Target: AbiV family abortive infection protein, from bacteria (possibly a single domain of it).

Target sequence: MEETKILFDKYNGRITIDQIVGGISCCLENAKELFLDAQILRRSQRYPRALSLLLMSMQEAGKIEILRKMASISSGDQKKWKKLWKQFRSHEIKDALGYSHKICTEFSKSAGDIFWEQLIYDKNFSSAKEKARQFALYVDYIASDNEWWSPSAVSQKIQQLKWQNRSHHKALQ

Starting minibinder sequence: MSFFDFDDDEDNKEFSKFIKKFVKHSAGNSWIQKAFEEVSKKTGKPAKNLNYQDFLEVKYIVIVQ

Folding the sequences together gives this model.
């Protein structure tokens, strides 16, 4: 199957520092809006959707690091430009673990729990963030369990984490 | 002495240029401006002189506050 060339081919060249700064501002604004929306949904007990929007907010924040790296590239280094644009558009997680940890902690405080601290300590969390986002949105069949996964199960998982975290914090105090 | 002095110097010059441009570009956005003001107060630096670690804190404040 052949795809026809279209006018909206993905750009992979250089941009100016003014364009980089503008793009970072757009990513910051969108990350903030996604975080605020996730807080609203969390407070309304719509946990699967809140989780997906929080993970999208973290992904938008990761774009900021890619754009910042573009500011350090020589204008003539087309190979580095193309590589960074590929990363910018990738659905793979943009790893900003330390920054993501702070966002998850603040989300938990705003929602009256700390469930994301338990999720962050999962040793596979950073390698599975995109899968976690998809599980928060879509039904799938889990062959190893011979069962259906539904996003509604996120609500039960979050209640378990809140209970576990409350007991853990009391024990540490 | 760091053997990264040339690359570190180029990265520091590029970040300094970047942060000055970003501060000017963000002047019309009150929540970004507020974040820069907060970090500037905490660090004792004008916003245009913030380093990369300071900028990470600006990003955090914008998103979560």
């Amino acid at each position: 199957m052949e795809e026809t060339k279209i006018l909206f081919d993905k750009y992979n060249g250089r941009i100016t520092i003014d364009q980089i700064v503008g793009g970072i501002s757009c990513c910051l604004e969108n990350a903030k809006e996604l975080f605020l929306d996730a807080q609203i949904l969390r407070r309304s007990q719509r946990y699967p959707r809140a989780l997906s929007l929080l993970l999208m907010s973290m992904q938008e924040a990761g774009k900021i690091e890619i754009l910042r790296k573009m500011a350090s590239i020589s204008s003539g280094d087309q190979k580095k430009w193309k590589k960074l644009w590929k990363q910018f558009r990738s659905h793979e997680i943009k790893d900003a673990l330390g920054y993501s940890h702070k966002i998850c902690t603040e989300f938990s405080k705003s929602a009256g729990d700390i469930f994301w601290e338990q999720l962050i300590y999962d040793k596979n969390f950073s390698s599975a963030k995109e899968k976690a986002r998809q599980f928060a949105l879509y039904v799938d069949y889990i062959a190893s369990d011979n069962e259906w996964w539904s996003p509604s199960a996120v609500s039960q998982k979050i209640q378990q984490l809140k209970w576990q975290n409350r007991s853990h914090h009391k024990a540490l105090q | 002495m760091s053997f990264f002095d040339f690359d570190d110097d180029e990265d520091n010059k590029e970040f300094s240029k970047f942060i000055k441009k970003f501060v000017k570009h963000s002047a019309g956005n009150s929540w970004i401006q507020k974040a820069f003001e907060e970090v500037s107060k905490k660090t004792g630096k004008p916003a245009k002189n913030l380093n990369y670690q300071d900028f990470l804190e600006v990003k955090y404040i914008v998103i979560v506050q």

Every structure and every change in binding described here was predicted by computation, and none was measured.

## Step 1: F18L, F22E, I32L, E57M

Together, F18L, F22E, I32L and E57M were predicted to make a far looser binder than the parent, the best design so far (here the starting sequence). In the parent, F18 lay against target I24, R68 and A71, F22 against target V21 and I24, and I32 against target S25 and L28, while E57 formed a salt bridge with target K102.

The variant could not be placed reliably and was dropped. Putting the charge of E22 on a hydrophobic patch was a plausible cause, though no edit was isolated.

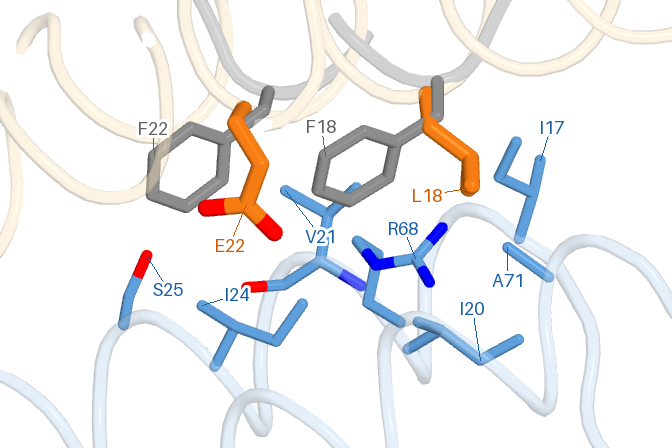
F18L and F22E, overlaid on the parent's pose near target I17, I20, V21, I24, S25, R68 and A71, with old side chains gray, new ones orange and target residues blue. Here and below, any dashes link polar atoms that lie close in one sampled model; the text follows the consensus of the predictions, so the two can differ.

## Step 2: D11E

Looked at D11E. Predicted call: enhanced binding. Neither aspartate nor the longer glutamate held a steady target contact from this helix 1 position. Elsewhere, binder Y60 gained target I103, while binder K59 left target Y99 and binder I63 left target L28. These shifts did not clearly explain the gain. D11E was carried forward.

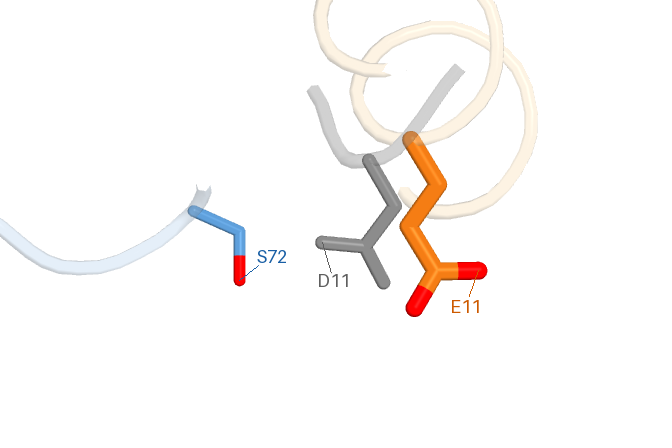
D11E, shown with target S72.

## Step 3: Q65M

Here Q65M was examined, and modelled binding was diminished by it. Q65, the binder's last residue, had made a backbone hydrogen bond to target K32, whereas methionine only grazed that lysine. Binder K59 and I63 recovered the contacts lost in step 2. A polar residue may suit this chain end better beside a charged neighbour. Q65 stayed.

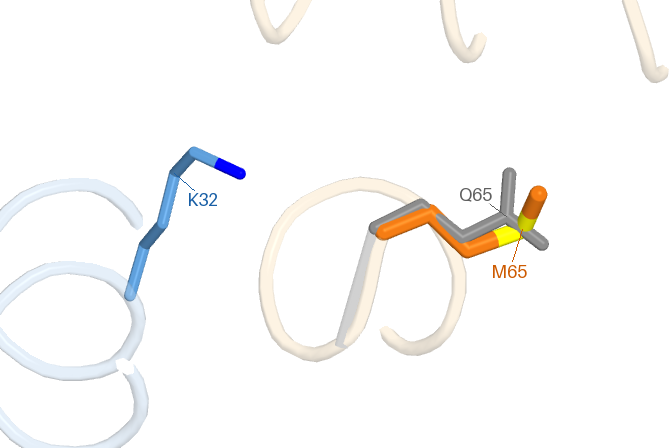
Q65M, shown with target K32.

## Step 4: Y60W

The Y60W variant was predicted to be less able to bind the target. From helix 3, Y60 had rested on target K102 and I103 and hydrogen-bonded to target E106. Tryptophan touched the same residues without the hydrogen bond, and binder Q65 also lost its backbone bond to target K32. The larger ring apparently could not replace what the tyrosine hydroxyl offered a carboxylate. Y60 stayed.

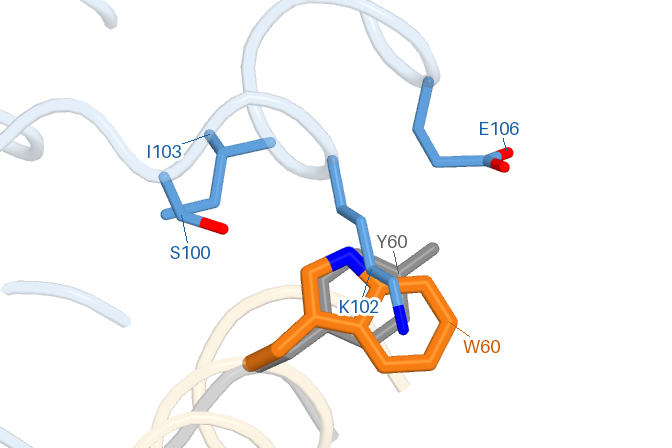
Y60W among target S100, K102, I103 and E106.

## Step 5: N12K, H25Y, W31K, F55W

The set N12K, H25Y, W31K and F55W was expected to give a far looser binder than the parent. N12 had no steady partner, but H25 had touched target V21 and G22, W31 target K32, and F55 target I64. No dependable complex emerged, and the set was discarded. Binder K31 may have repelled target K32, or W55 may have crowded its site, but the effects could not be separated.

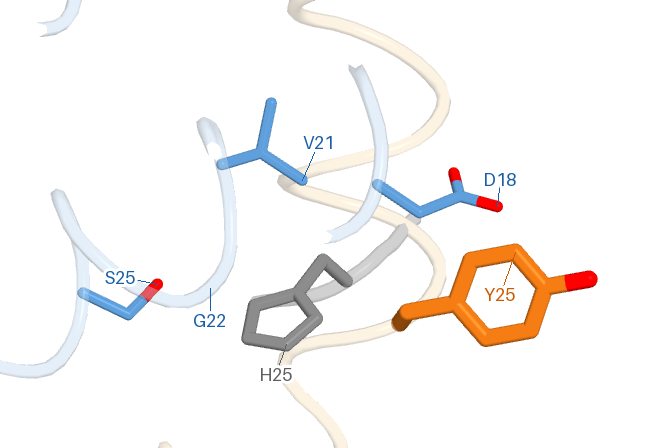
H25Y, overlaid on the parent's pose near target D18, V21, G22 and S25.

## Step 6: H25T

Looked at H25T alone. Predicted call: greatly reduced binding. The histidine on helix 1 had lain over target V21 and G22, and with threonine the binder found no convincing position. Glycine leaves a shallow spot on a helix, which a flat ring may cover better than a short, branched side chain. Threonine also tends to destabilize helices. The parent was kept.

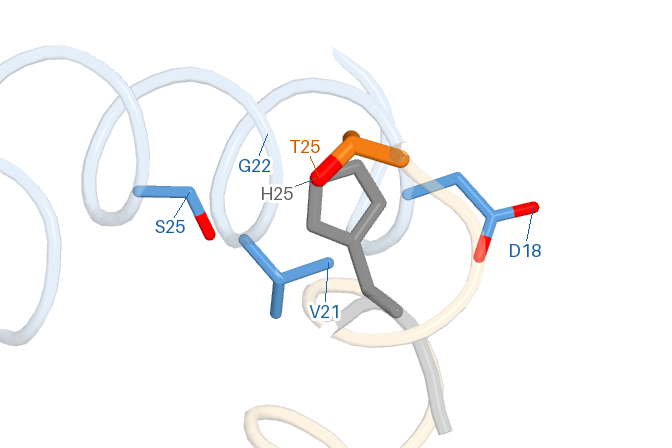
H25T, overlaid on the parent's pose near target D18, V21, G22 and S25.

## Step 7: F18Y, N29S, I32E, I63S

Here F18Y, N29S, I32E and I63S were examined together, and computed binding was sharply diminished. In the parent, F18 met target V21, I24 and A71, I32 met target S25 and L28, and I63 met target A31, F35 and I103. Loop residue N29 had no lasting contact.

The variant's placement was uncertain, and it was dropped. Making both isoleucines polar probably removed hydrophobic packing, although no single edit could be blamed.

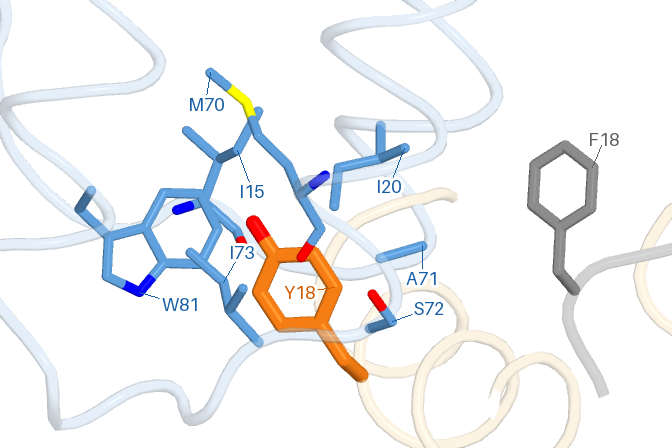
F18Y, overlaid on the parent's pose with target I15, I20, M70, A71, S72, I73 and W81.

## Step 8: V64A

V64A was predicted to leave the binder far less able to bind. At the end of helix 3, valine had sat against target F35 and E106, and with alanine no reliable pose remained. Since alanine generally favors helices, the likelier problem was a side chain too short to cover the target's phenylalanine. V64 stayed.

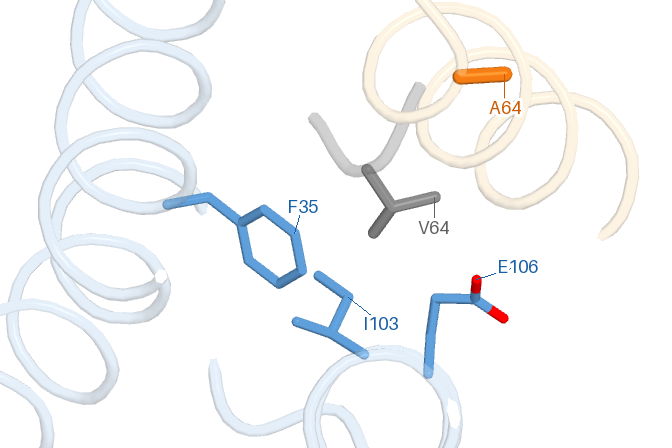
V64A, overlaid on the parent's pose near target F35, I103 and E106.

## Step 9: F6L

F6L made a tighter predicted binder than the parent. In the N-terminal loop, F6 had held no steady contact, and leucine only brushed target S72. Nearby, binder F4 gained packing against target K80. The benefit may have been indirect, with the smaller side chain letting the loop settle differently. F6L joined D11E in the parent.

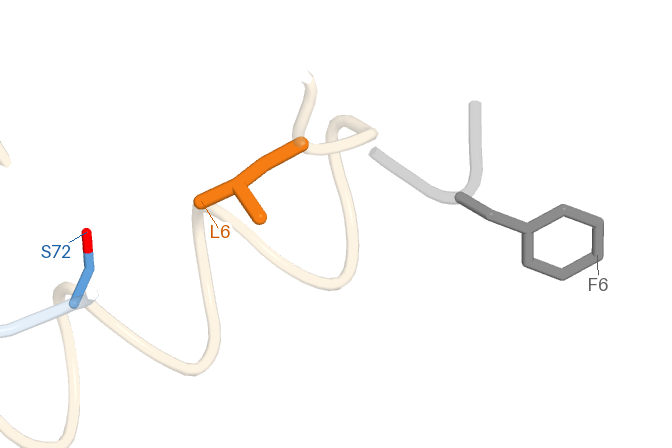
F6L near target S72, with the previous binder overlaid on the new pose.

## Step 10: V64I

Looked at V64I. Predicted call: reduced binding. In the current parent, valine touched target F35, I103 and E106, but isoleucine missed I103. Binder V62 lost its backbone hydrogen bond to target K32 and binder F4 left target K80 and L84, although binder W31 gained target L28. Taken with V64A, this suggested a site suited to something about the size of valine. The edit was dropped.

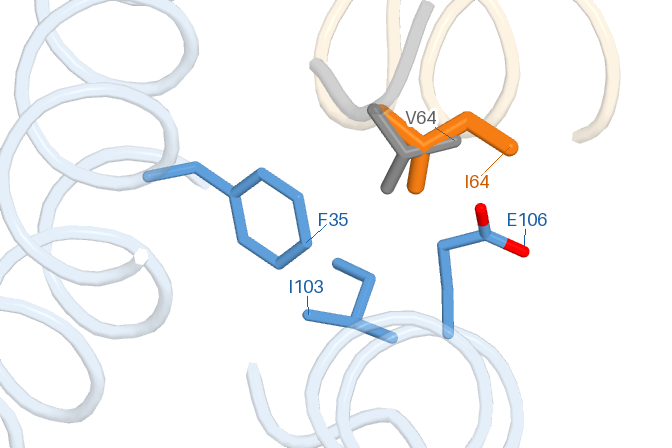
V64I among target F35, I103 and E106.

## Step 11: F18Y, W31S, Y52E, I63V

Here F18Y, W31S, Y52E and I63V were examined, and predicted binding was greatly diminished. Binder Y52 had packed against target E65 and R68 and hydrogen-bonded to that glutamate. F18 had contacted target I24 and R68, W31 target E29 and K32, and I63 target A31, F35 and I103.

The variant had no trustworthy pose and was set aside. Repulsion between binder E52 and target E65 was one possible cause, and lost packing from the smaller side chains was another.

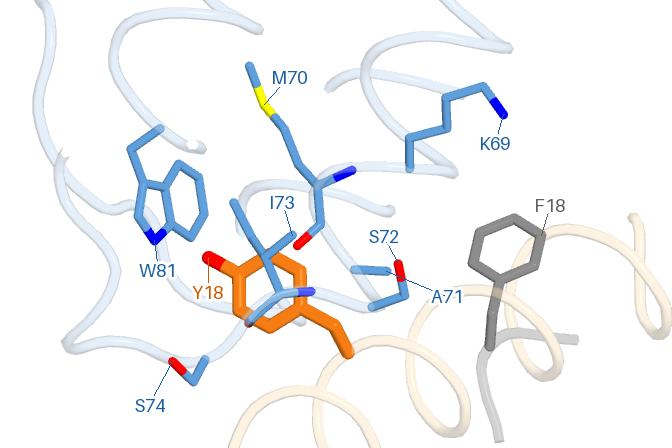
F18Y, overlaid on the parent's pose with target K69 through S74 and W81.

## Step 12: Q65N

The Q65N variant was expected to be about as able to bind as the parent. By now Q65 only skimmed target K32. Asparagine made a backbone hydrogen bond to it, and binder K59 gained a salt bridge with target E65. However, binder V62 lost its own bond to target K32, and binder V64 left target I103. Gains and losses seemed to cancel, and Q65 was retained.

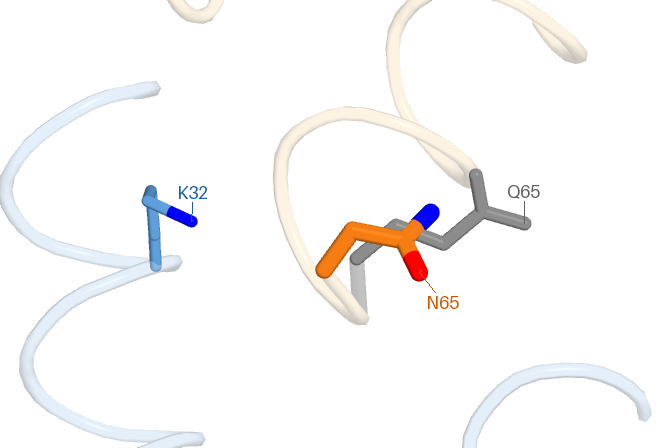
Q65N, shown with target K32.

## Step 13: W31E

W31E was predicted to make the binder neither appreciably tighter nor looser. On helix 2, tryptophan had leaned on target E29 and K32. Glutamate gave up the former but stayed against the lysine and formed a salt bridge with it. On this charged patch, an ion pair could apparently stand in for a large ring. The parent kept W31.

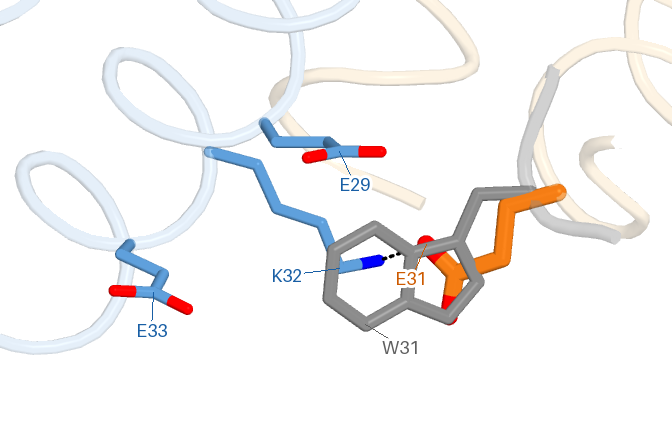
W31E beside target E29, K32 and E33.

## Step 14: F4Q, H25L, Y60I, I63D

Looked at F4Q, H25L, Y60I and I63D together. Predicted call: greatly reduced binding. F4 had nestled among target K69, I73, K80 and L84. Besides their packing, H25 had hydrogen-bonded to target S25 and Y60 to target E106, bonds that aliphatic side chains cannot make. I63D put a charge where target A31, F35 and I103 offered a hydrophobic surface. Any of these could have explained the lack of a settled pose, and none was kept.

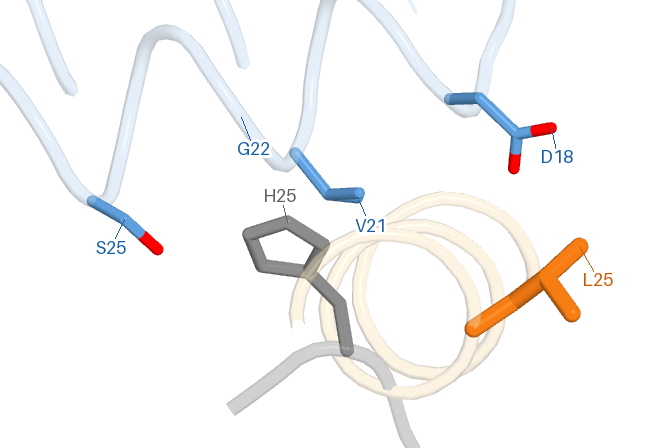
H25L, overlaid on the parent's pose near target D18, V21, G22 and S25.

## Step 15: F3N, F4D, V62W, V64M

Here F3N, F4D, V62W and V64M were examined, and modelled binding fell steeply. In the parent's loop, F3 had touched target K69, Q87 and L97, and F4 target K69, I73, K80 and L84. On helix 3, V62 had met target L28 and K32, and V64 target F35, I103 and E106.

The variant could not be positioned with confidence and was dropped. Stripping the loop's aromatic rings, overfilling the valine sites, or both may have been responsible.

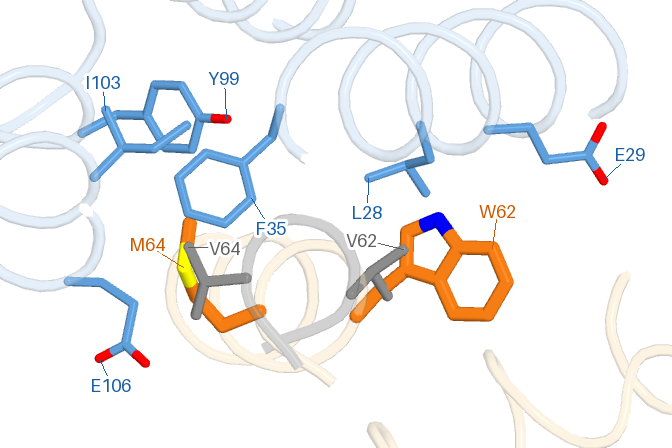
V64M and V62W with target L28, E29, F35, Y99, I103 and E106.

## Step 16: F3P

F3P was predicted to leave the binder much less able to bind. Proline kept none of the phenylalanine's contacts with target K69, Q87 and L97, and neighbouring F4 came away from target K80 and L84. Target L28 lost binder F22 but gained binder W31 and I63, and binder K59 regained target Y99. Losing the ring, or constraining the backbone with proline, probably loosened the loop's hold. F3 stayed.

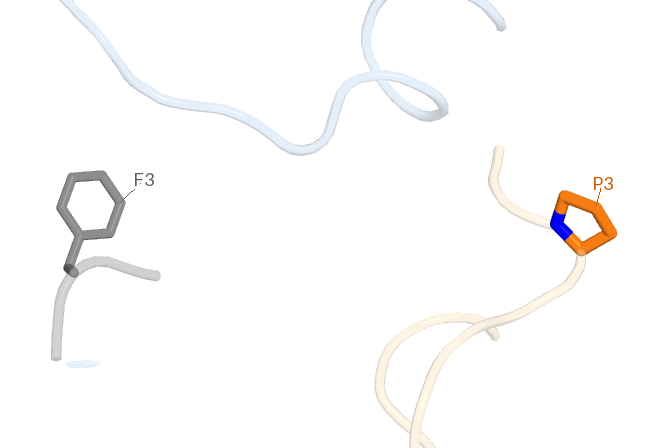
F3P, with the previous binder overlaid on the new pose and no target residue near enough to draw.

## Step 17: E14A, F18L, K59V, V64T

Together, E14A, F18L, K59V and V64T were predicted to make a tighter binder than the parent. On helix 1, A14 kept target S72 and added A71, while position 18 moved from target I24 and R68 to the wholly aliphatic I17, I20 and I24, a natural match for leucine. On helix 3, V59 covered target L28 and I64 as lysine had, but without a charge. T64, close to valine in shape, preserved the contacts with target F35, I103 and E106.

Elsewhere, binder E11 gained a salt bridge with target R68, F55 reached target I24, F22 exchanged target L28 for S25, and F4 left target K80 and L84. No edit could be credited alone, and all four were carried forward. F18L, also present in step 1, was evidently tolerable in this company.

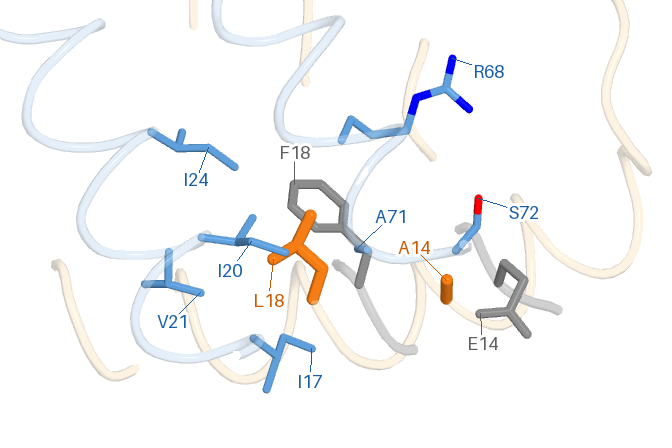
F18L and E14A with target I17, I20, V21, I24, R68, A71 and S72.

## Step 18: H25Y

Looked at H25Y alone. Predicted call: essentially no change in binding. Histidine touched target V21 in this parent, and tyrosine extended to target G22 and S25 as well, while binder I63 lost target I103. The contrast with H25T supported a preference for a ring here, and hinted that other edits lay behind the result of step 5, although that parent differed. H25 stayed.

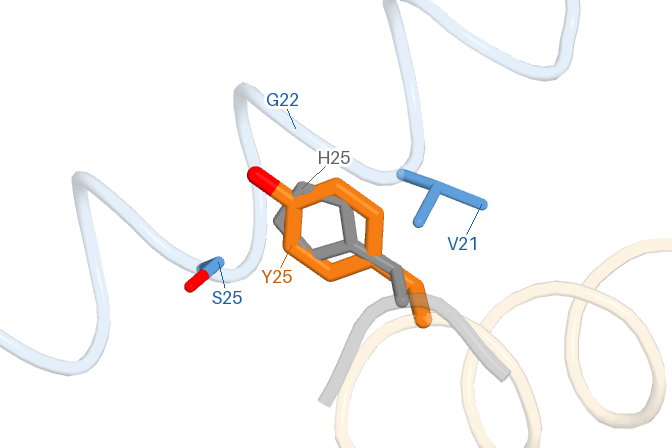
H25Y beside target V21, G22 and S25.

## The resulting design

The best design came from step 17 and carried F6L, D11E, E14A, F18L, K59V and V64T. It was predicted to bind far better than the start, with a confidently modelled interface.

Final sequence: MSFFDLDDDEENKAFSKLIKKFVKHSAGNSWIQKAFEEVSKKTGKPAKNLNYQDFLEVVYIVITQ

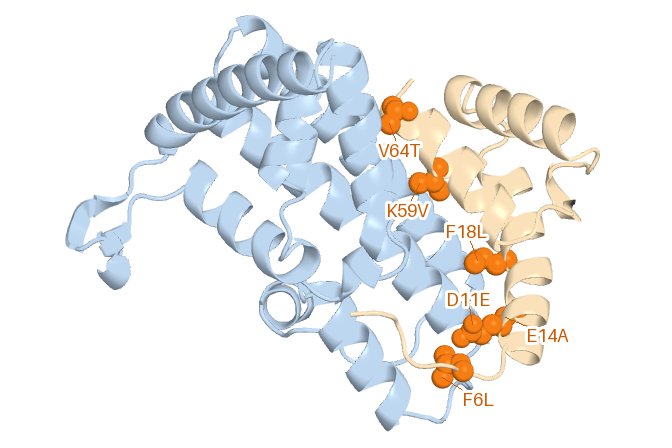
The whole final complex, with the target pale blue, the binder pale orange and side chains that differ from the start as orange spheres.

## What the predictions favored

The predictions favored hydrophobic cover along the target helix running from I17 to F35. Binder L18, F22 and F55 covered the area around target I24, with a ring at binder position 25 over target V21. Binder I32, V59, V62 and I63 gathered around target L28, and I63 also reached target F35 and I103. Binder position 64 did best at the size of valine or threonine, the latter tried only in combination.

Polar partners bordered this core. Binder tyrosines Y52 and Y60 hydrogen-bonded to target E65 and E106, and binder E11, K21 and E57 paired with target R68, D18 and K102, respectively. Target K32 took a backbone hydrogen bond from binder V62 and accepted either tryptophan or glutamate at binder position 31.

Single edits argued against threonine at binder position 25, tryptophan at 60, alanine or isoleucine at 64, and methionine at 65. They also argued against proline at 3, although F3 was not among the final interface contacts. Every combination that put a charge in place of a large hydrophobic contact residue fared far worse, but those edits were never isolated, and W31E showed that such a swap could be tolerated where the target offered an opposite charge.